# A nanobody against an enediyne antibiotic chromoprotein

The target, an enediyne antibiotic chromoprotein from Pseudonocardiaceae: MTAVFAVAAGITVLSGTSPAVAAVTPSITVDPTTGLAGGDRVAVYGKNFPAGQVIAVIQCNDPGHSPEKLACNLAGYVSEAADATGGFTQKLTVRSSFDGVNLVTGEPLGKIDCTVAPGCTVLAANVEGAPVFAEPVPISFGS

The starting binder, a nanobody (VHH) of 113 residues: DVQLVESGGGLVQPGGSLRLSCAASESIASIRRLAWYRQGPGEQRELVAVIWKKGNTYYADSVKGRFTISRDNAKNMVYLLMSNLRPEDTAVYYCNRFPKRPWGQGTQVTVSS

Backbone model:
């Protein structure tokens, strides 16, 4: 109903049919994302985060559609306040394997091997206030 | 924002034990994750241990088996029991929510013979 109404009104269609242009979504870019070795440092660029808020960046597995399986490398996280434009630049040391821990429950999920499918991701989120997080960025190890 | 104040640091010989305390200004019962961090001379800040609301714990490899984090929600306290201390454990220790950056003065632990 709502989507049909917006199209029928013609305004949304004339404005370019772009969903979500009304909201600025925080995001990260990771460089490089492929060909990694354990111990490599990757650049992480953030944008559209709430200015001045501390943003934590951490390596995790890829839990697919099962957030209870999200396992993160707590030893390796970094953090930085987003600047006045909502941006940051950080370096993250990535590991080809790590002891995974669920961030919500603290459940140990065992050794995560980022060299096998489904691989691993880089996650970024604020540490205080209303939850704000970027879409996780996949990373892959090996040649 | 909950204020967390560290205490209990001091000078201890290698192999010794020390218990650090972290007093909260408000109830910690609803706080999902509480942590100890440390920063040694000329070193970057390191995560030492984390304790979740439900009692699960995480320890850095460098302290696993020697340190124990605990929380007492009734007293609004977080503790770090350190045993078999080594010179490399010398650092300022900080308590805060995880993954929040520690801001307080911390408490100095010095392990020296």
């Amino acid at each position: 109903m709502t989507a049909v109404f917006a199209v029928a009104a013609g305004i949304t269609v004339l404005s370019g049919t772009s969903p979500a242009v009304a909201a600025v979504t925080p995001s990260i870019t990771v460089d490089p994302t492929t060909g990694l070795a354990g111990g490599d440092r990757v650049a992480v660029y953030g944008k559209n985060f709430p200015a001045g808020q501390v943003i934590a960046v951490i390596q995790c597995n890829d839990p697919g559609h099962s957030p209870e399986k999200l396992a993160c490398n707590l030893a390796g996280y970094v953090s930085e306040a987003a600047d006045a434009t909502g941006g940051f630049t950080q370096k993250l040391t990535v590991r080809s394997s790590f002891d995974g821990v669920n961030l919500v429950t603290g459940e140990p999920l065992g050794k995560i091997d980022c060299t096998v499918a489904p691989g691993c991701t880089v996650l970024a989120a604020n540490v205080e206030g209303a939850p704000v997080f970027a879409e996780p960025v996949p990373i892959s190890f090996g040649s | 924002d909950v204020q967390l104040v560290e205490s209990g640091g001091g000078l201890v010989q290698p192999g010794g034990s020390l218990r650090l305390s972290c007093a909260a200004s408000e109830s910690i019962a609803s706080i999902r994750r509480l942590a100890w961090y440390r920063q040694g001379p000329g070193e970057q800040r390191e995560l030492v241990a984390v304790i979740w609301k439900k009692g699960n714990t995480y320890y850095a490899d460098s302290v696993k088996g020697r340190f124990t984090i605990s929380r007492d929600n009734a007293k609004n306290m977080v503790y770090l029991l350190m045993s078999n201390l080594r010179p490399e454990d010398t650092a300022v220790y900080y308590c805060n929510r995880f993954p929040k950056r520690p801001w307080g003065q911390g408490t100095q632990v010095t392990v020296s013979s």

Residues are numbered sequentially along each chain, not by an antibody scheme. All structures and binding changes described here are computational predictions, not experimental observations.

## The site

The target offers a largely hydrophobic patch around Leu74 and Tyr77, a loop from Asn102 to Glu107, and an edge formed by Val54, Ala56, Val127 and Glu128. The binder's CDR2 lies against the loop and Leu74, while CDR3 runs from the patch to the edge. CDR1 touches the loop, and framework residues Tyr37 and Leu47 rest on the patch.

Each variant is one substitution in the current lead, the best design so far, and is compared with it. The starting binder is the first lead.

## CDR1 and CDR3 at the edges of the site

Lysine in place of Arg32, in CDR1, is predicted to be harmless. The arginine only grazes target Val104, and the lysine makes no lasting contact, so there seems to be little to lose. The lead keeps Arg32.

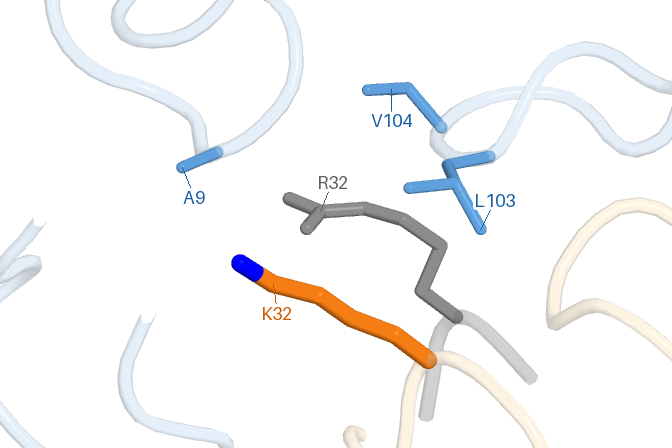
Lysine in place of Arg32 near target Leu103 and Val104, with the old side chain in gray, the new one in orange and target residues in blue. Here and below, any dashes link polar atoms that lie close in one sampled model; the text counts only contacts that most of the models share.

Arginine in place of Lys100, in CDR3, leaves predicted binding about the same. The lysine packs against target Glu128 and forms a salt bridge with it. Arginine keeps the bridge, and its backbone hydrogen-bonds to target Tyr77. The two positive side chains appear interchangeable, and Lys100 stays.

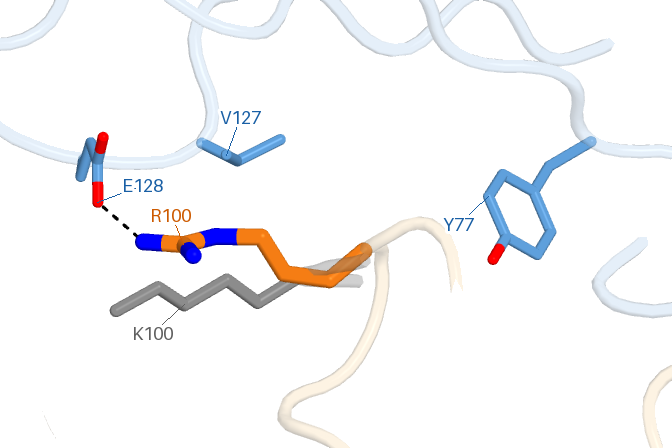
Arginine in place of Lys100, with target Tyr77, Val127 and Glu128.

## The hydrophobic patch and the neighboring loop

Glutamine in place of Phe98, in CDR3, gives a large predicted loss. The phenyl ring lies against target Leu74 and Tyr77, and a flexible polar side chain is probably a poor cover for that surface. The variant cannot be placed reliably on the target, so its contacts are unknown. It is dropped.

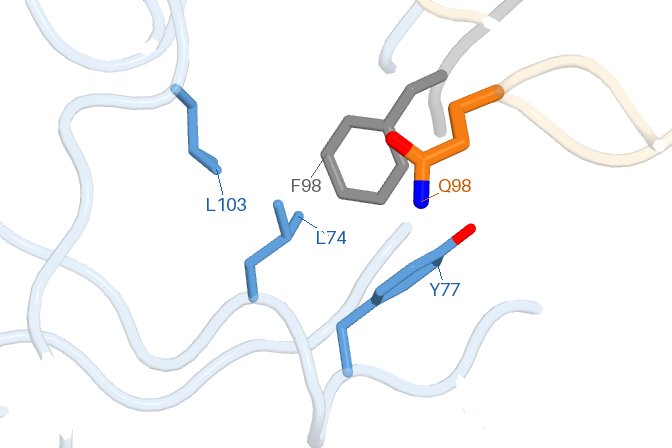
Glutamine in place of Phe98, with target Leu74, Tyr77 and Leu103.

Leucine in place of Trp52, in CDR2, is predicted to destabilize the complex severely. The tryptophan spans target Leu74, Val101, Leu103, Thr105 and Gly106, and hydrogen-bonds to the backbone of Leu103. No dependable binding mode emerges with leucine, which presumably lacks both the breadth of the indole and its hydrogen-bond donor. Trp52 stays.

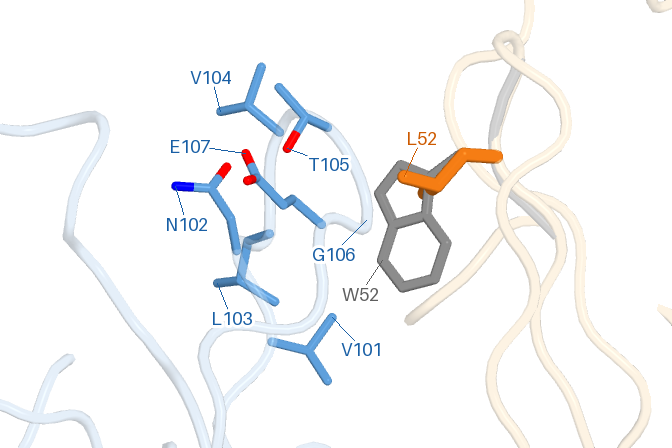
Leucine in place of Trp52, laid onto the earlier design's pose, with target residues Val101 to Glu107.

With alanine in place of Arg32, neither a gain nor a loss is predicted. The faint touch on target Val104 disappears along with the positive charge, which suggests that neither matters much. The lead is unchanged.

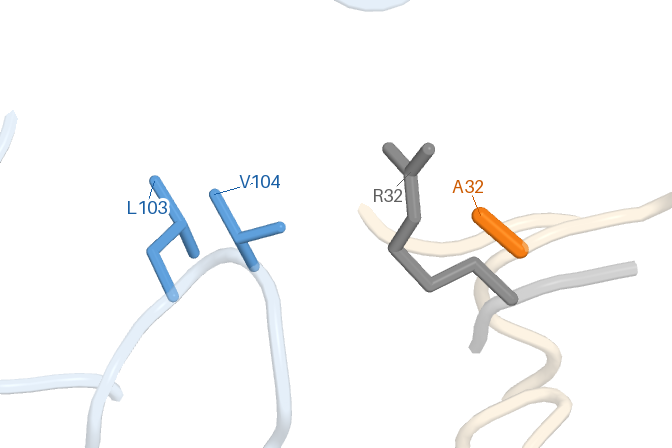
Alanine in place of Arg32, with target Leu103 and Val104.

Alanine in place of Tyr58, in CDR2, is predicted to be very harmful. The tyrosine packs against target Leu74, which a methyl group is unlikely to reach. The variant's position on the target is uncertain, and it is set aside.

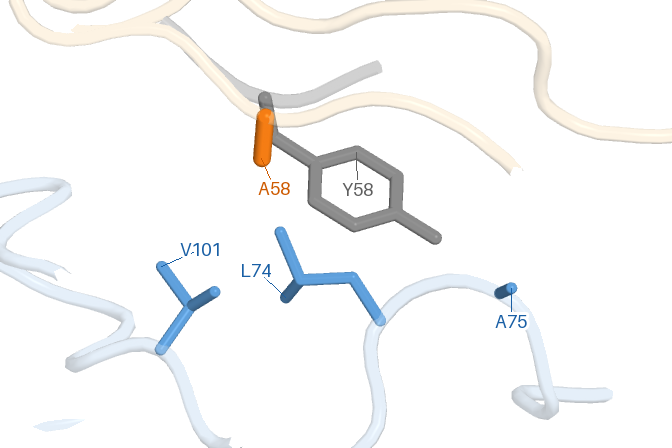
Alanine in place of Tyr58, with target Leu74, Ala75 and Val101.

Proline in place of Asn56, also in CDR2, is predicted to be harmless. The asparagine hydrogen-bonds to the backbone of target Thr105 and rests on Gly106. Proline keeps only the Gly106 contact, while the binder's Trp52 gains a hydrogen bond to the backbone of target Val104. One bond may offset the other. The lead retains Asn56.

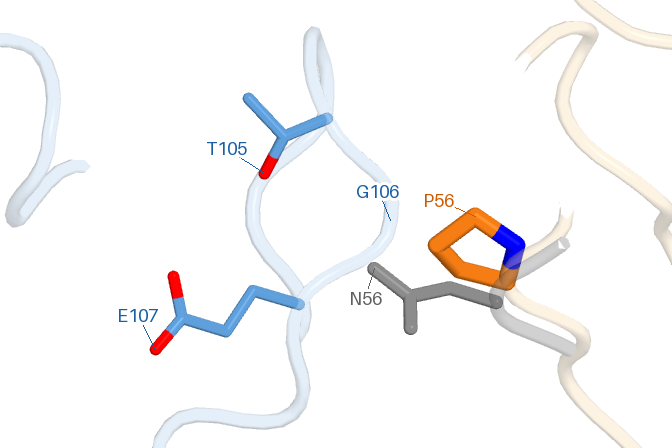
Proline in place of Asn56, with target Thr105, Gly106 and Glu107.

Methionine in place of Tyr58 brings a large predicted loss, and the variant has no well-defined position on the target. Methionine is hydrophobic and much longer than alanine, yet it too fails to stand in for the tyrosine against target Leu74. The flat, rigid ring may be what counts, although a role for the hydroxyl is not excluded. Tyr58 stays.

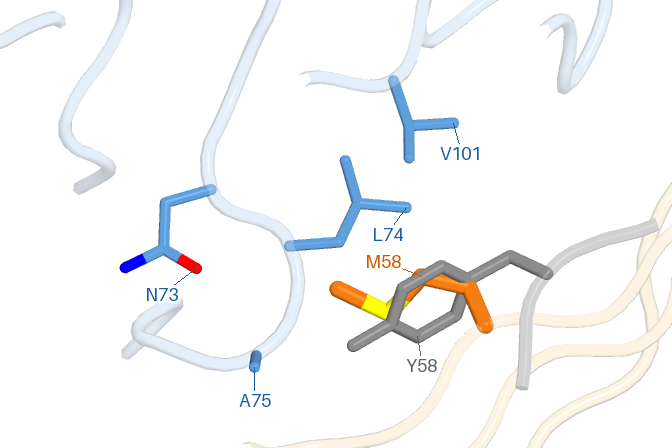
Methionine in place of Tyr58, with target Asn73, Leu74, Ala75 and Val101.

Valine in place of Arg32 makes no appreciable difference to predicted stability. Like the arginine, it just brushes target Val104. Charged, small and branched side chains all fare alike at this peripheral position, and the lead keeps its arginine.

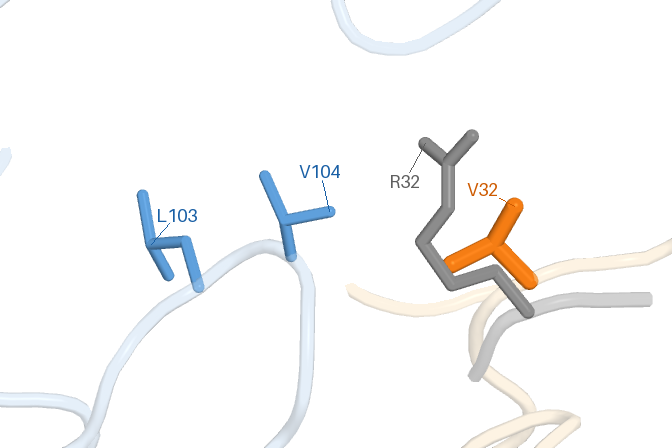
Valine in place of Arg32, with target Leu103 and Val104.

Tyrosine in place of Phe98 is predicted to stabilize the complex. The ring still packs against target Leu74 and Tyr77, and the new hydroxyl adds a hydrogen bond to the backbone of Leu74. The binder's Leu47 also picks up a contact with target Ala75. The gain probably comes from adding a polar anchor without giving up the packing. This variant becomes the current lead.

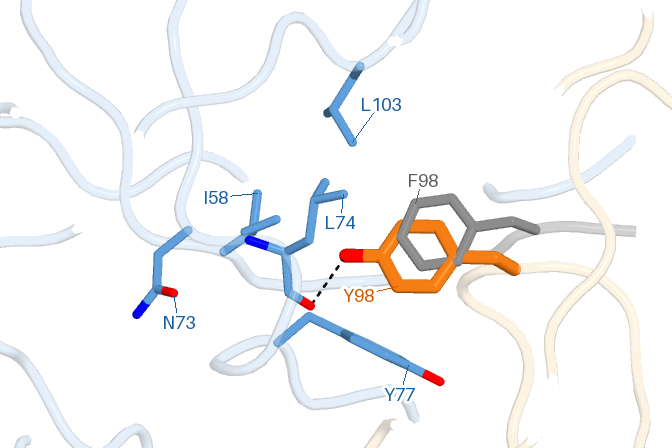
Tyrosine in place of Phe98, with target Ile58, Asn73, Leu74, Tyr77 and Leu103.

## Around target Glu128 and the loop backbone

Lysine in place of Arg97, in CDR3, is predicted to be harmless. In the current lead, the arginine forms a salt bridge with target Glu128. Lysine keeps that bridge and packs against the glutamate, so either positive side chain seems to serve. Arg97 is retained.

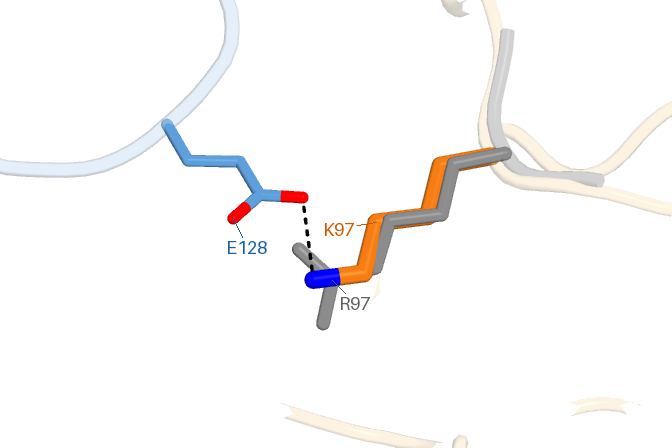
Lysine in place of Arg97, with target Glu128.

Asparagine in place of Lys54, in CDR2, gives a predicted gain. The lysine has no persistent contact with the target, whereas the asparagine hydrogen-bonds to the backbone of target Thr105. A short amide is likely easier to hold against the loop than a long, mobile lysine. Asn54 joins Tyr98 in the current lead.

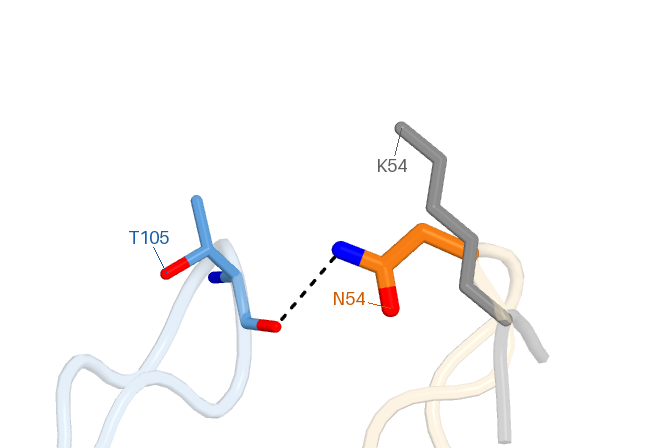
Asparagine in place of Lys54, with target Thr105.

Serine in place of Arg97 is predicted to destabilize the complex greatly. The arginine packs against target Glu128 and pairs with its charge, while the short, neutral serine has no stable partner on the target. The binder's Lys100 also loses its bridge to Glu128, and its Tyr37 no longer packs on target Tyr77. Relief of the like-charge approach between binder Asp1 and Glu128 does not compensate. A long positive side chain at 97 may help seat the surrounding interface, and Arg97 stays.

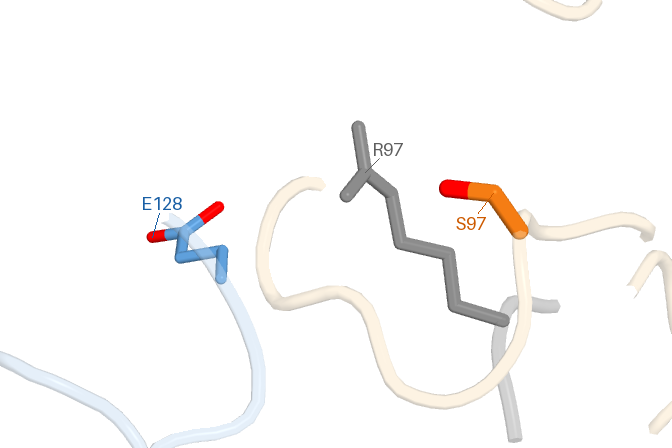
Serine in place of Arg97, with target Glu128.

Alanine in place of Arg33, in CDR1, is predicted to be harmful. The arginine hydrogen-bonds to the backbone of target Leu103, and alanine makes no lasting contact. Losing that bond is the likely cost, in contrast to the tolerant position 32 next door. The variant is dropped.

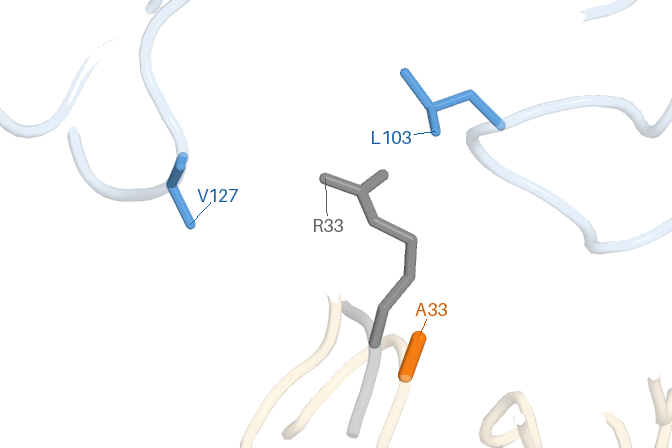
Alanine in place of Arg33, with target Leu103 and Val127.

Histidine in place of Lys100 is predicted to be helpful. In the current lead, the lysine forms a salt bridge with target Glu128, and its backbone hydrogen-bonds to target Tyr77. Histidine keeps the backbone bond but trades the bridge for packing against target Val54 and Val127. A compact ring on these valines appears to be worth more than the charge pair, perhaps because water weakens exposed salt bridges. The current lead now carries Asn54, Tyr98 and His100.

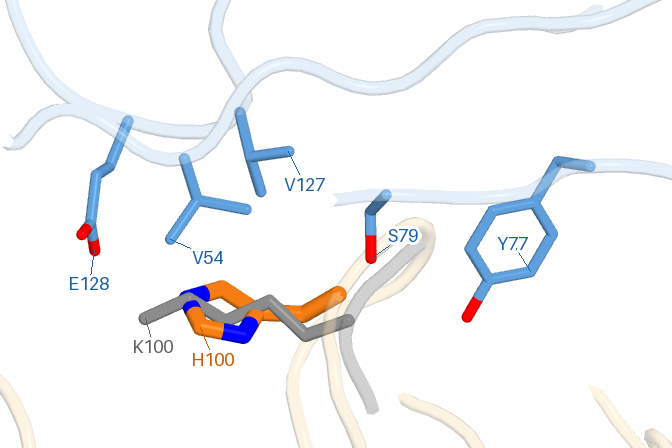
Histidine in place of Lys100, with target Val54, Tyr77, Ser79, Val127 and Glu128.

## CDR3 against target Leu74 and Tyr77

Glutamine in place of Tyr98 produces a large predicted loss. It still touches target Tyr77, but loses both the packing and the hydrogen bond with Leu74, and the binder's Tyr37 stops packing on Tyr77. New contacts from binder Val50 to target Leu74 and from binder His100 to target Ser79 do not make up for this. As with glutamine in place of phenylalanine, the missing ring is the probable cause. The lead is unchanged.

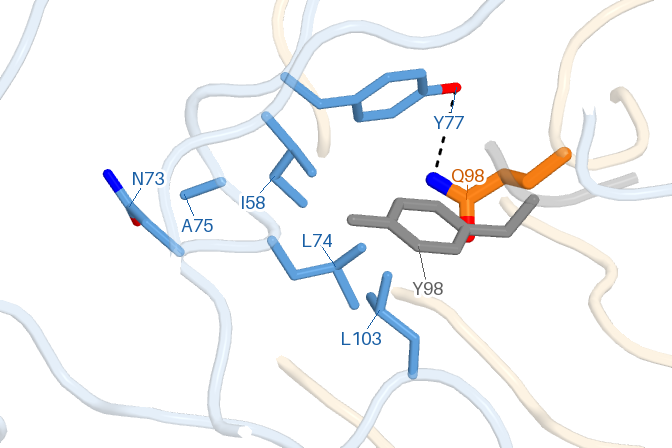
Glutamine in place of Tyr98, with target Ile58, Leu74, Ala75, Tyr77 and Leu103.

Glutamate in place of Pro99 is predicted to be very harmful. The proline packs against target Ala56 and Tyr77. Glutamate keeps both contacts, reaches target Val127 and makes a backbone hydrogen bond to Tyr77, while the binder's His100 loses its own. The contacts alone do not explain so large a loss. Plausible causes are a negative charge in a hydrophobic spot and a CDR3 deprived of proline's rigidity. Pro99 stays.

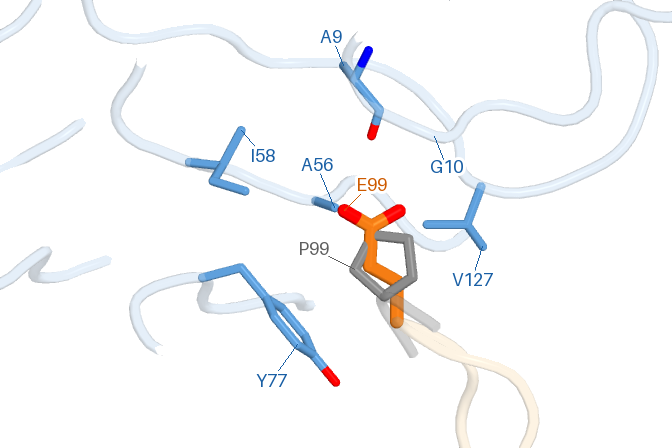
Glutamate in place of Pro99, with target Ala56, Ile58, Tyr77 and Val127.

Tryptophan in place of Tyr98 is predicted to destabilize the complex, though less severely than glutamine. It preserves the packing on target Leu74 and Tyr77 and the hydrogen bond to the Leu74 backbone, and it also reaches target Ile58 and Leu103. The loss is not evident from these contacts, but the larger ring may fit less comfortably. The lead keeps Tyr98.

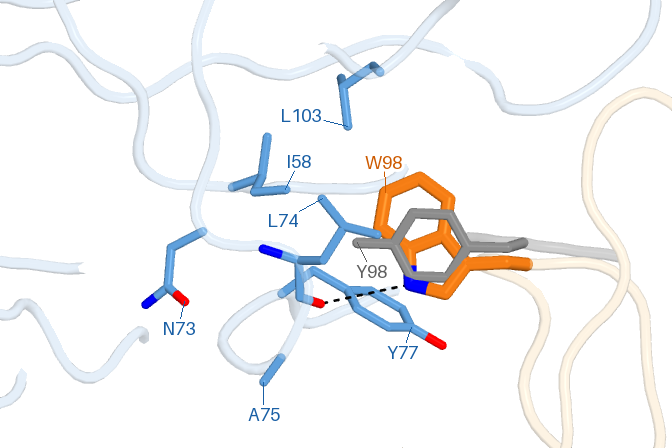
Tryptophan in place of Tyr98, with target Ile58, Leu74, Ala75, Tyr77 and Leu103.

## The resulting design

The best design overall has asparagine in place of Lys54, tyrosine in place of Phe98 and histidine in place of Lys100. Together they give a large predicted gain over the starting binder, with a confidently modelled interface.

Its sequence: DVQLVESGGGLVQPGGSLRLSCAASESIASIRRLAWYRQGPGEQRELVAVIWKNGNTYYADSVKGRFTISRDNAKNMVYLLMSNLRPEDTAVYYCNRYPHRPWGQGTQVTVSS

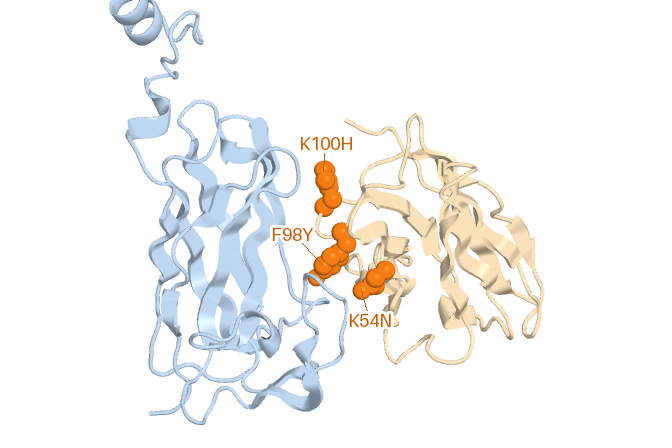
The whole final complex, with the target in pale blue, the binder in pale orange and the side chains that differ from the start as orange spheres.

## What this target wants from a binder

The predictions favor aromatic side chains around target Leu74 and Tyr77, supplied by the binder's Trp52, Tyr58 and Tyr98. At 98, tyrosine does best of the residues tried, apparently because it combines a ring of suitable size with a hydrogen bond to the target backbone.

Along the target's loop, they favor side chains that hydrogen-bond to the backbone: binder Arg33 and Trp52 to Leu103, and binder Asn54 to Thr105. Binder position 56 tolerates proline, and position 32 accepts every residue tried.

At the edge of the site, they favor proline at binder position 99 and histidine at 100, where it can pack against target Val54 and Val127. Position 97 appears to need a long positive side chain near target Glu128, although it is tested only alongside Lys100 and that salt bridge is not among the final design's modelled contacts.

The predictions argue against replacing the rings at binder positions 52, 58 and 98 with nonaromatic side chains, enlarging Tyr98 to tryptophan, shortening Arg33 or Arg97 to a small residue, and putting glutamate at 99.